# Shaping a Minibinder for a RimI-like Enzyme

The target, a ribosomal protein S18 acetylase RimI-like enzyme from Paenibacillus: MAVSVSIRPRSPRQDDSAILQLIRDEIIPYSYLYSLQDAPTQDELRKRLDLGATYSAVFPSTSKPYGFVHAVAQGHLLYVDLLAVLPSCRKRGAGRLLMENAESYGIAVGCQEALLFVDEGNDAARRFYEKLGYRVTGFSDRVRCYEMRKPFSGFGVLGMSRRTRRG

The starting design, a 74-residue minibinder: DDDDDEVDEYLLFEFLLSMGIEVTEESLARGREVFEQFADLAEELRAVSPEDEAEREYLKEQMRRLIRQFLREN

The predicted pose of the binder on its target:
Amino acid sequence: MAVSVSIRPRSPRQDDSAILQLIRDEIIPYSYLYSLQDAPTQDELRKRLDLGATYSAVFPSTSKPYGFVHAVAQGHLLYVDLLAVLPSCRKRGAGRLLMENAESYGIAVGCQEALLFVDEGNDAARRFYEKLGYRVTGFSDRVRCYEMRKPFSGFGVLGMSRRTRRG
Amino acid sequence: DDDDDEVDEYLLFEFLLSMGIEVTEESLARGREVFEQFADLAEELRAVSPEDEAEREYLKEQMRRLIRQFLREN
Repeated sequence: MAVSVSIRPRSPRQDDSAILQLIRDEIIPYSYLYSLQDAPTQDELRKRLDLGATYSAVFPSTSKPYGFVHAVAQGHLLYVDLLAVLPSCRKRGAGRLLMENAESYGIAVGCQEALLFVDEGNDAARRFYEKLGYRVTGFSDRVRCYEMRKPFSGFGVLGMSRRTRRG
Repeated sequence: DDDDDEVDEYLLFEFLLSMGIEVTEESLARGREVFEQFADLAEELRAVSPEDEAEREYLKEQMRRLIRQFLREN
């Protein structure tokens, strides 16, 4: 059964309450870096979101966020910083479409590849990114995480429209 | 190894972003040493017995001090 997924740029006043809750519930408990420091304040999280591009997956009827992606363009590299989808809303394709929006943003501003990190023990996330064309390109022994990358080759400025299933 | 240093170079980006700091040539230069010290302390903390609460708290306090000083400067 196909489910319609509605994705739009973040609207801070409308979205941030739900986005911050997703960060607290779905990201912070699994973040190695946050485990080594005090919990971030709301202001620190909003500053993080303000440093890049954020897209929200929203319920059509209420426009309420149930997922988001945050990415930062730095030169030719798009850092995919945060991605979360409410567990009860997974398997609707929202995660894939959120990533496509972040990647399209990166291409539009001149990025040539995306980069992200996955903690060593998060096999589900690693498999998800592999299906989207990311490959493991390194590992950090000190913080125990994988570096994963996806090149934006061969599709031009218009193009994430043709995705390869094998990466 | 040089490959490990390259991966850690990009982890510095995540480190700065986690603190709400814009990634620029200046913040990368200022944050490099703090990140290295933080990462070394994280490695030391991982090696300490979970039951050694005093040593774990000491290391965590050192990591907290590094972050607080870096935030005051940036």

The site has two faces. Target strands carrying Tyr79, Phe117 and Glu147 meet the binder's first helix. A stretch of target helix and loop, from Tyr32 to Asp38, meets mainly its second and third helices, while target Arg142 reaches from another loop toward the binder's acidic side chains. Every complex described here is a computed model, and every outcome is predicted from those models rather than measured.

## Along the three helices

Is p.Phe13Val expected to increase the binder's affinity for the target?

Result: No; little change is expected. On the first helix, phenylalanine rests against target Gln74, whereas the smaller valine meets target Tyr79. One contact may compensate for the other, and the starting design remains the running best.

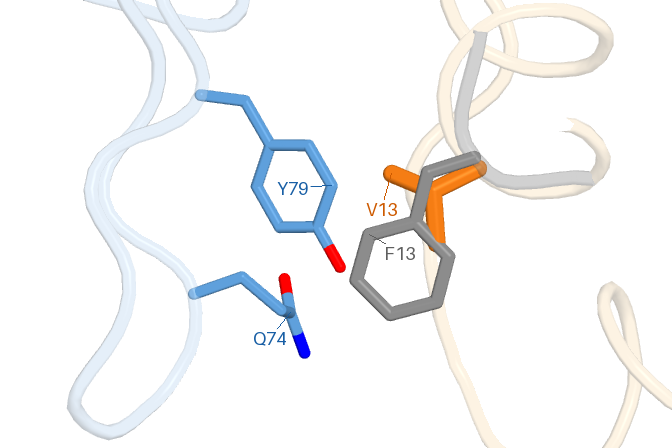
The binder's p.Phe13Val swap, with the old side chain gray, the new one orange, and target Gln74 and Tyr79 blue. The close-ups each come from a single predicted structure, whose polar contacts are dashed; the text counts only contacts that most of the models share.

Which better describes the p.Asp40Asn variant: a stronger binder than the running best, or a weaker one?

Result: Neither; it is predicted to bind equivalently. On the second helix, a salt bridge to target Arg142 becomes a hydrogen bond. The charge may be dispensable because binder Asp8 and Glu36 also pair with that arginine. Asp40 stays.

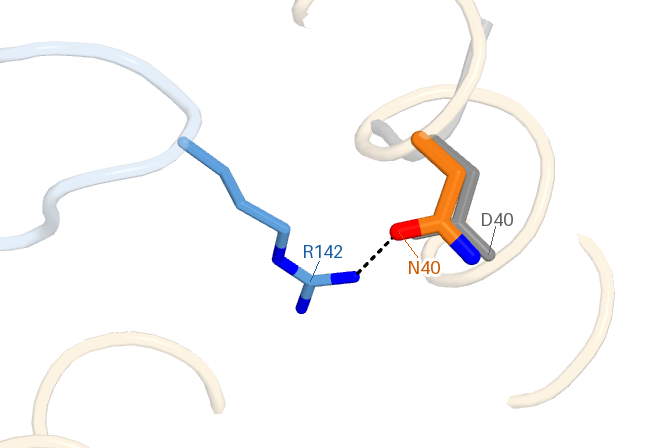
The p.Asp40Asn swap beside target Arg142.

Does p.Leu17Ile give the target a stronger partner than the running best?

Result: Yes, a stronger partner is predicted, and the swap is kept. Both side chains reach from the first helix to target Leu51 and Val72, but isoleucine leaves target Asp81. Binder Lys60 gains target Leu36, while binder Glu14, Ser18 and Glu22 lose contacts. Branching nearer the backbone may suit this hydrophobic patch, though the contacts do not establish why.

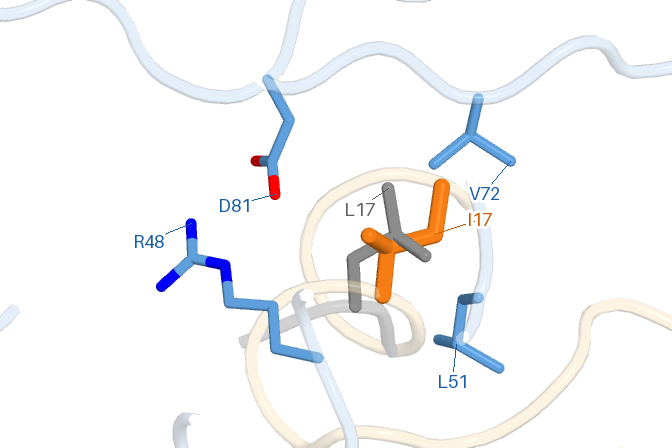
The p.Leu17Ile swap among target Arg48, Leu51, Val72 and Asp81.

In which direction does p.Leu71Lys shift affinity?

Result: Upward; affinity is predicted to rise. Leucine on the third helix only grazes target Glu44. Lysine lies against it and forms a salt bridge, so complementary charge is the likely benefit. The running best now carries Ile17 and Lys71.

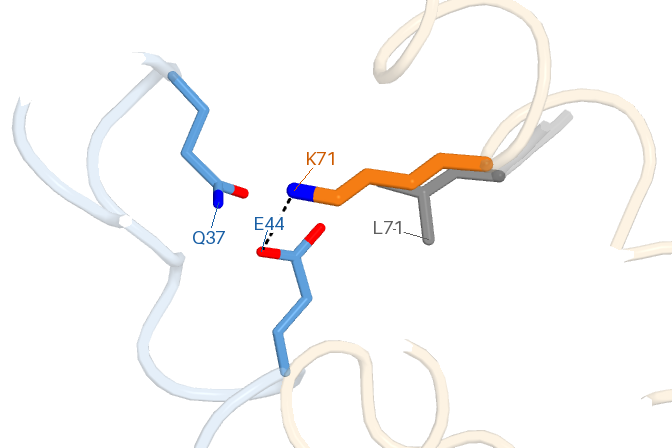
The p.Leu71Lys swap near target Gln37 and Glu44.

## The target's strands and the binder's loop

Do p.Val7Glu and p.Ile67Val together make the binder stick better?

Result: No, predicted binding stays roughly where it was. Glutamate on the first helix gives up valine's seat on target Gly138, Ser140 and Glu147. On the third, Val67 settles against target Gln37, which isoleucine only brushes, and binder Phe38 joins it. The effects may cancel or both be small; neither swap is kept.

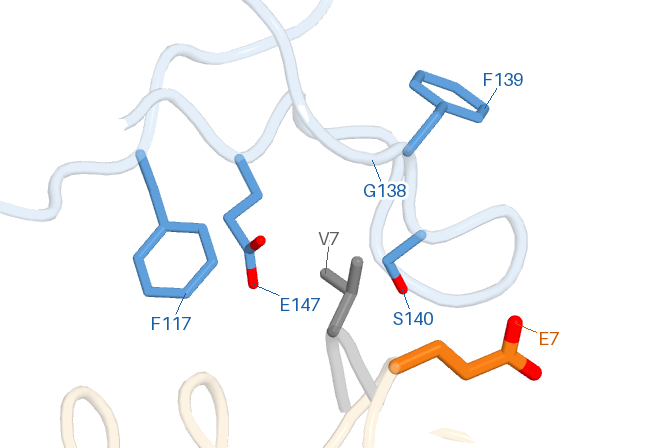
The p.Val7Glu swap with target Phe117, Gly138, Ser140 and Glu147.

Is p.Ile21Phe expected to increase affinity?

Result: No; affinity is expected to hold steady, and Ile21 stays. Either side chain in this binder loop only skims target Leu51, so the ring seems to find no useful surface. Binder Glu14 and Phe38 lose touch with target Phe117 and Leu33, respectively, without evident cost.

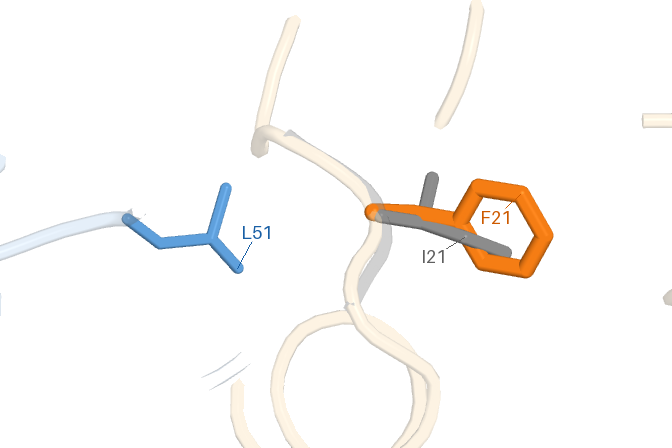
The p.Ile21Phe swap near target Leu51.

Is the p.Glu14Ile variant a stronger binder than the running best, or a weaker one?

Result: Neither; modelled binding is equivalent, and Glu14 stays. Both side chains lie against target Tyr79 and Phe117. A hydrophobic residue might suit those rings, but binder Val7, Tyr10 and Leu11 shed strand contacts as binder Phe13 gains Tyr79, perhaps leaving no net benefit.

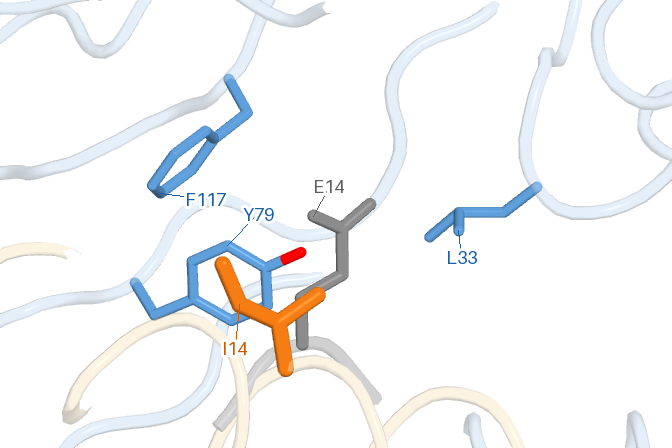
The p.Glu14Ile swap with target Leu33, Tyr79 and Phe117.

Does p.Ile21Glu offer the target a stronger partner?

Result: No, an equivalent one is predicted, and the swap is set aside. Glutamate, like isoleucine, hardly reaches target Leu51. With branched, aromatic and acidic residues faring alike, this loop position probably contributes little.

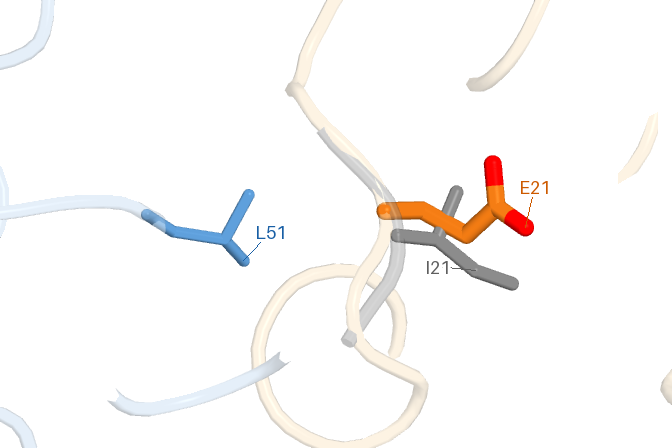
The p.Ile21Glu swap near target Leu51.

Which way does p.Val7Ile move affinity?

Result: Neither way; predicted affinity is about unchanged. Isoleucine keeps valine's partners and extends to target Phe117 and Phe139, but binder Val23 loses its backbone hydrogen bond to target Gln74. Broader contact need not be a net gain, and Val7 stays.

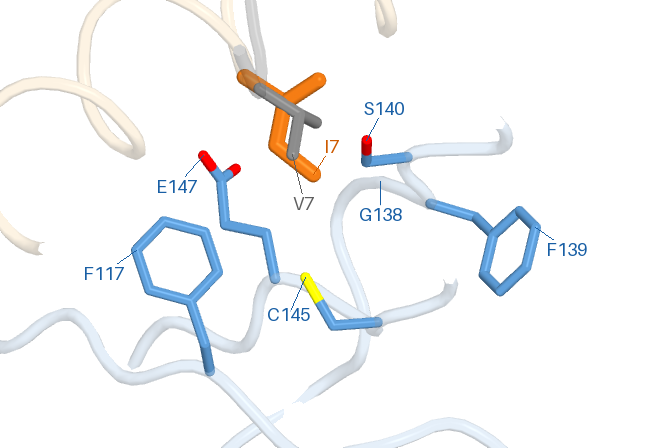
The p.Val7Ile swap among target Phe117, Gly138, Phe139, Ser140 and Glu147.

## The second and third helices

Do p.Arg46Trp and p.Met63Asn make the binder hold on better?

Result: No, computed binding stays about level, and neither is kept. Binder Arg46 hydrogen-bonds to the backbone of target Asp141 and Arg142 but sits beside the like-charged target Arg144. Tryptophan gives up those bonds, still touches Arg144, and both contacts and hydrogen-bonds to target Tyr32, possibly an even trade. Binder Asn63 meets target Leu36 as methionine does.

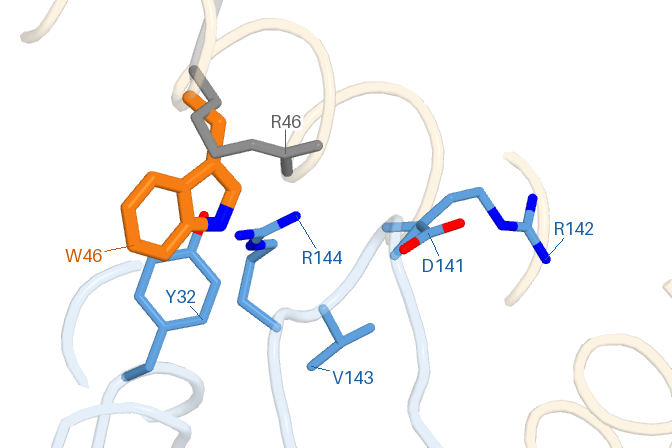
The p.Arg46Trp swap with target Tyr32, Asp141, Arg142 and Arg144.

Is p.Lys71Ala expected to raise affinity?

Result: No; a decrease is expected, so Lys71 stays. Short, uncharged alanine loses both the packing and the salt bridge with target Glu44. Contacts also shift elsewhere, but with leucine and alanine both behind lysine, the charge pair is the simplest explanation.

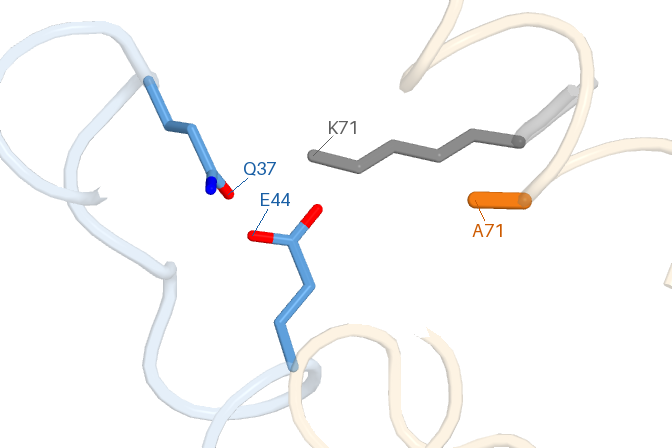
The p.Lys71Ala swap near target Gln37 and Glu44.

## Polar contacts around the site

Which describes the p.Val23Ile variant: stronger than the running best, or weaker?

Result: Neither; it is predicted to bind comparably. Isoleucine in the binder's loop still leans on target Gln74 but lacks valine's backbone hydrogen bond to it. That bond appears dispensable, and the running best is unchanged.

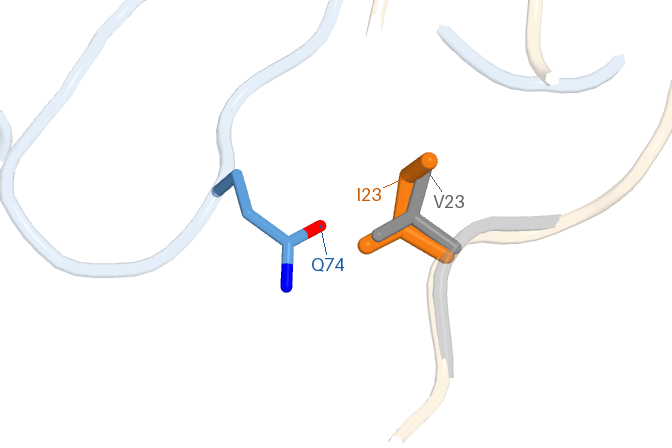
The p.Val23Ile swap beside target Gln74.

Does p.Asp4Asn give the target a stronger partner?

Result: No, an equivalent one is expected, and Asp4 stays. This aspartate, early in the first helix, lies near the negative target Asp141. Asparagine removes the charge and only brushes target Phe139, Ser140 and Asp141, suggesting that any repulsion here is mild.

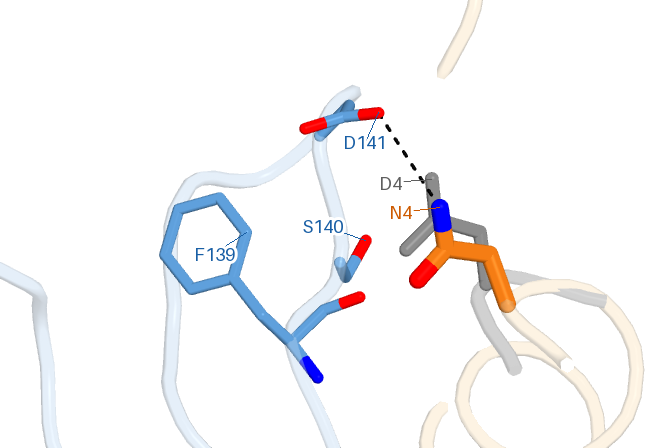
The p.Asp4Asn swap near target Phe139, Ser140 and Asp141.

In which direction do p.Asp4Tyr and p.Lys71Glu together shift affinity?

Result: Downward; predicted affinity drops, and both are discarded. Binder Tyr4 exchanges proximity to target Asp141 for contact with target Arg142. Binder Glu71 faces target Glu44 with a like charge where lysine forms a salt bridge. The alanine variant makes this reversal the likelier cause, though tyrosine's share is unknown.

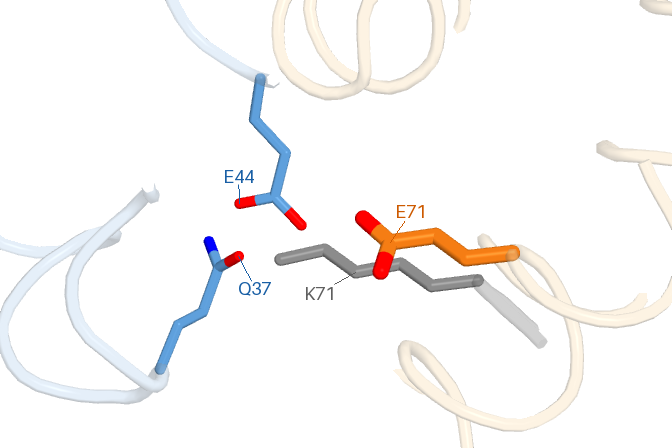
The p.Lys71Glu swap near target Gln37 and Glu44.

Does p.Glu14Gln make the binder stick better?

Result: No, modelled binding is much the same, and Glu14 stays. Glutamine rests against target Tyr79 and Phe117, as glutamate and isoleucine do. In this setting the position seems indifferent to losing its charge.

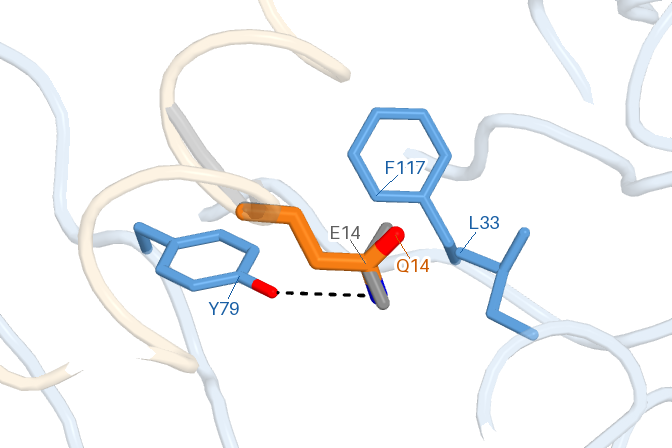
The p.Glu14Gln swap with target Leu33, Tyr79 and Phe117.

## Across both faces

Are p.Ala39Glu and p.Arg64Trp expected to increase affinity?

Result: No; a large decrease is expected, and neither is kept. Where binder Ala39 simply touches target Arg142, glutamate forms a salt bridge with it and hydrogen-bonds to target Tyr32. Binder position 64 moves from target Gln37 to Asp38 on becoming tryptophan. Meanwhile, binder Glu36 loses its salt bridge to Arg142, and binder Arg68 its bridge to Asp38. The larger newcomers may displace established partners, but their effects cannot be separated.

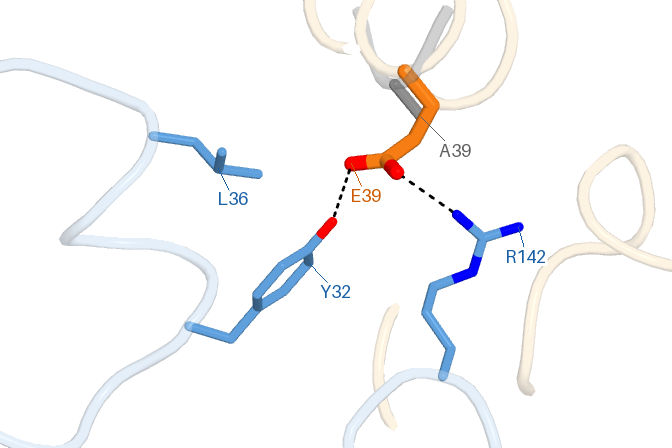
The p.Ala39Glu swap with target Tyr32, Leu36 and Arg142, the old binder overlaid on the new pose.

Is the variant with p.Ser18Tyr and p.Phe38Leu stronger than the running best, or weaker?

Result: A weaker binder is predicted, so both are dropped. Binder Tyr18 reaches target Leu33, Tyr34 and Arg48, a surface serine scarcely meets. Binder Leu38, however, loses phenylalanine's hold on target Leu33 and Leu36, and the bridge from binder Arg68 to target Asp38 breaks again. Lost hydrophobic contact or added bulk could be responsible.

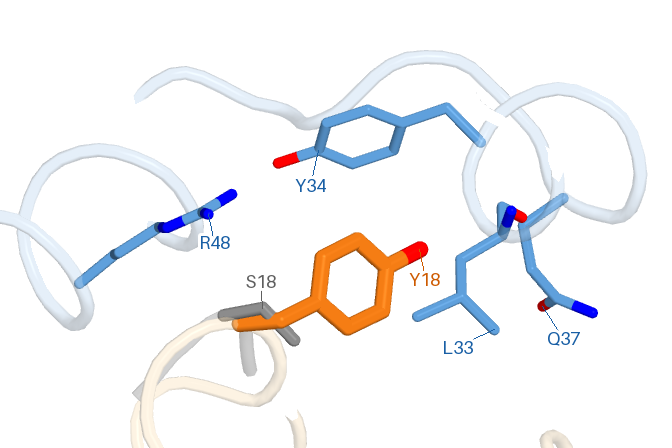
The p.Ser18Tyr swap among target Leu33, Tyr34, Gln37 and Arg48.

Do p.Tyr10Arg and p.Arg46Phe give the target a stronger partner?

Result: Yes, a stronger partner is predicted, and both are kept. Binder Tyr10 lies on target Leu77, Leu115 and Phe117; arginine retains Leu115, adds target Tyr79 and forms a salt bridge with target Glu147, despite target Arg149 nearby. Binder Phe46 gives up arginine's hydrogen bonds but touches target Arg144 without a like charge. Binder Glu14 also gains a bridge to target Arg48, while nearing the acidic target Asp81. Better charge matching overall is plausible, but neither swap is tested alone.

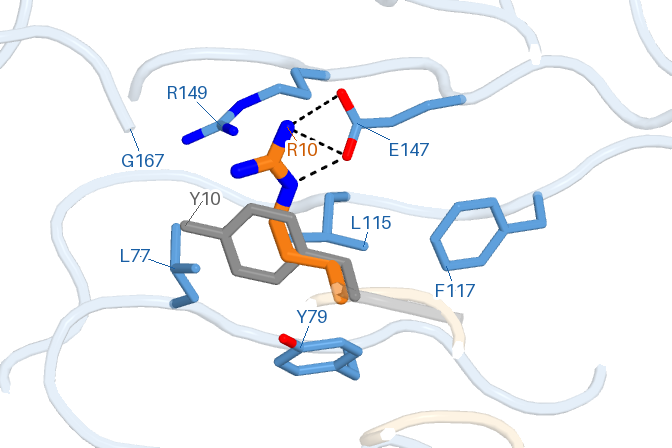
The p.Tyr10Arg swap among target Leu77, Tyr79, Leu115, Phe117, Glu147 and Arg149.

## The whole interface

The best design overall carries p.Tyr10Arg, p.Leu17Ile, p.Arg46Phe and p.Leu71Lys. It is predicted to bind far better than the start, with a confidently modelled interface.

Its sequence: DDDDDEVDERLLFEFLISMGIEVTEESLARGREVFEQFADLAEELFAVSPEDEAEREYLKEQMRRLIRQFKREN

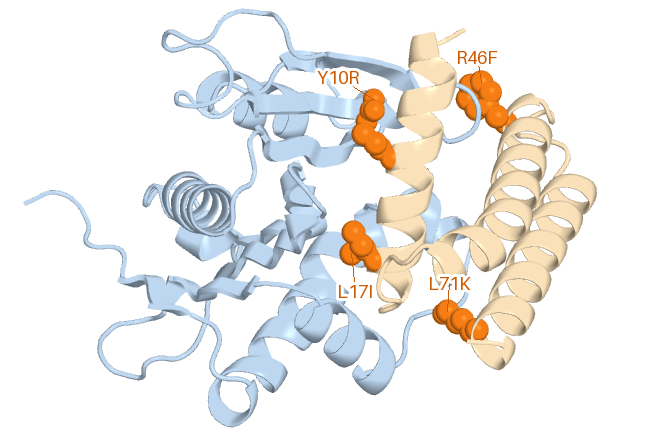
The final complex, with the target pale blue, the binder pale orange and side chains that differ from the start as orange spheres.

What does this target want? The predictions most clearly favor a long, positive side chain at binder position 71, opposite target Glu44. They prefer isoleucine to leucine at binder position 17, beside target Val72. As a pair, they favor binder Arg10 near target Glu147 and binder Phe46 against target Arg144.

In the models, binder Leu11 and Phe38 supply hydrophobic contact, binder Asp8, Glu36 and Asp40 surround target Arg142, and binder Arg68 pairs with target Asp38. Binder positions 4, 7, 13, 14, 21, 23 and 40 tolerate the single swaps tried, without predicted gain.

The predictions argue against removing the positive charge at binder position 71, and probably against reversing it. They also disfavor Glu39 with Trp64, and Tyr18 with Leu38, binder combinations that make new contacts while established salt bridges are lost.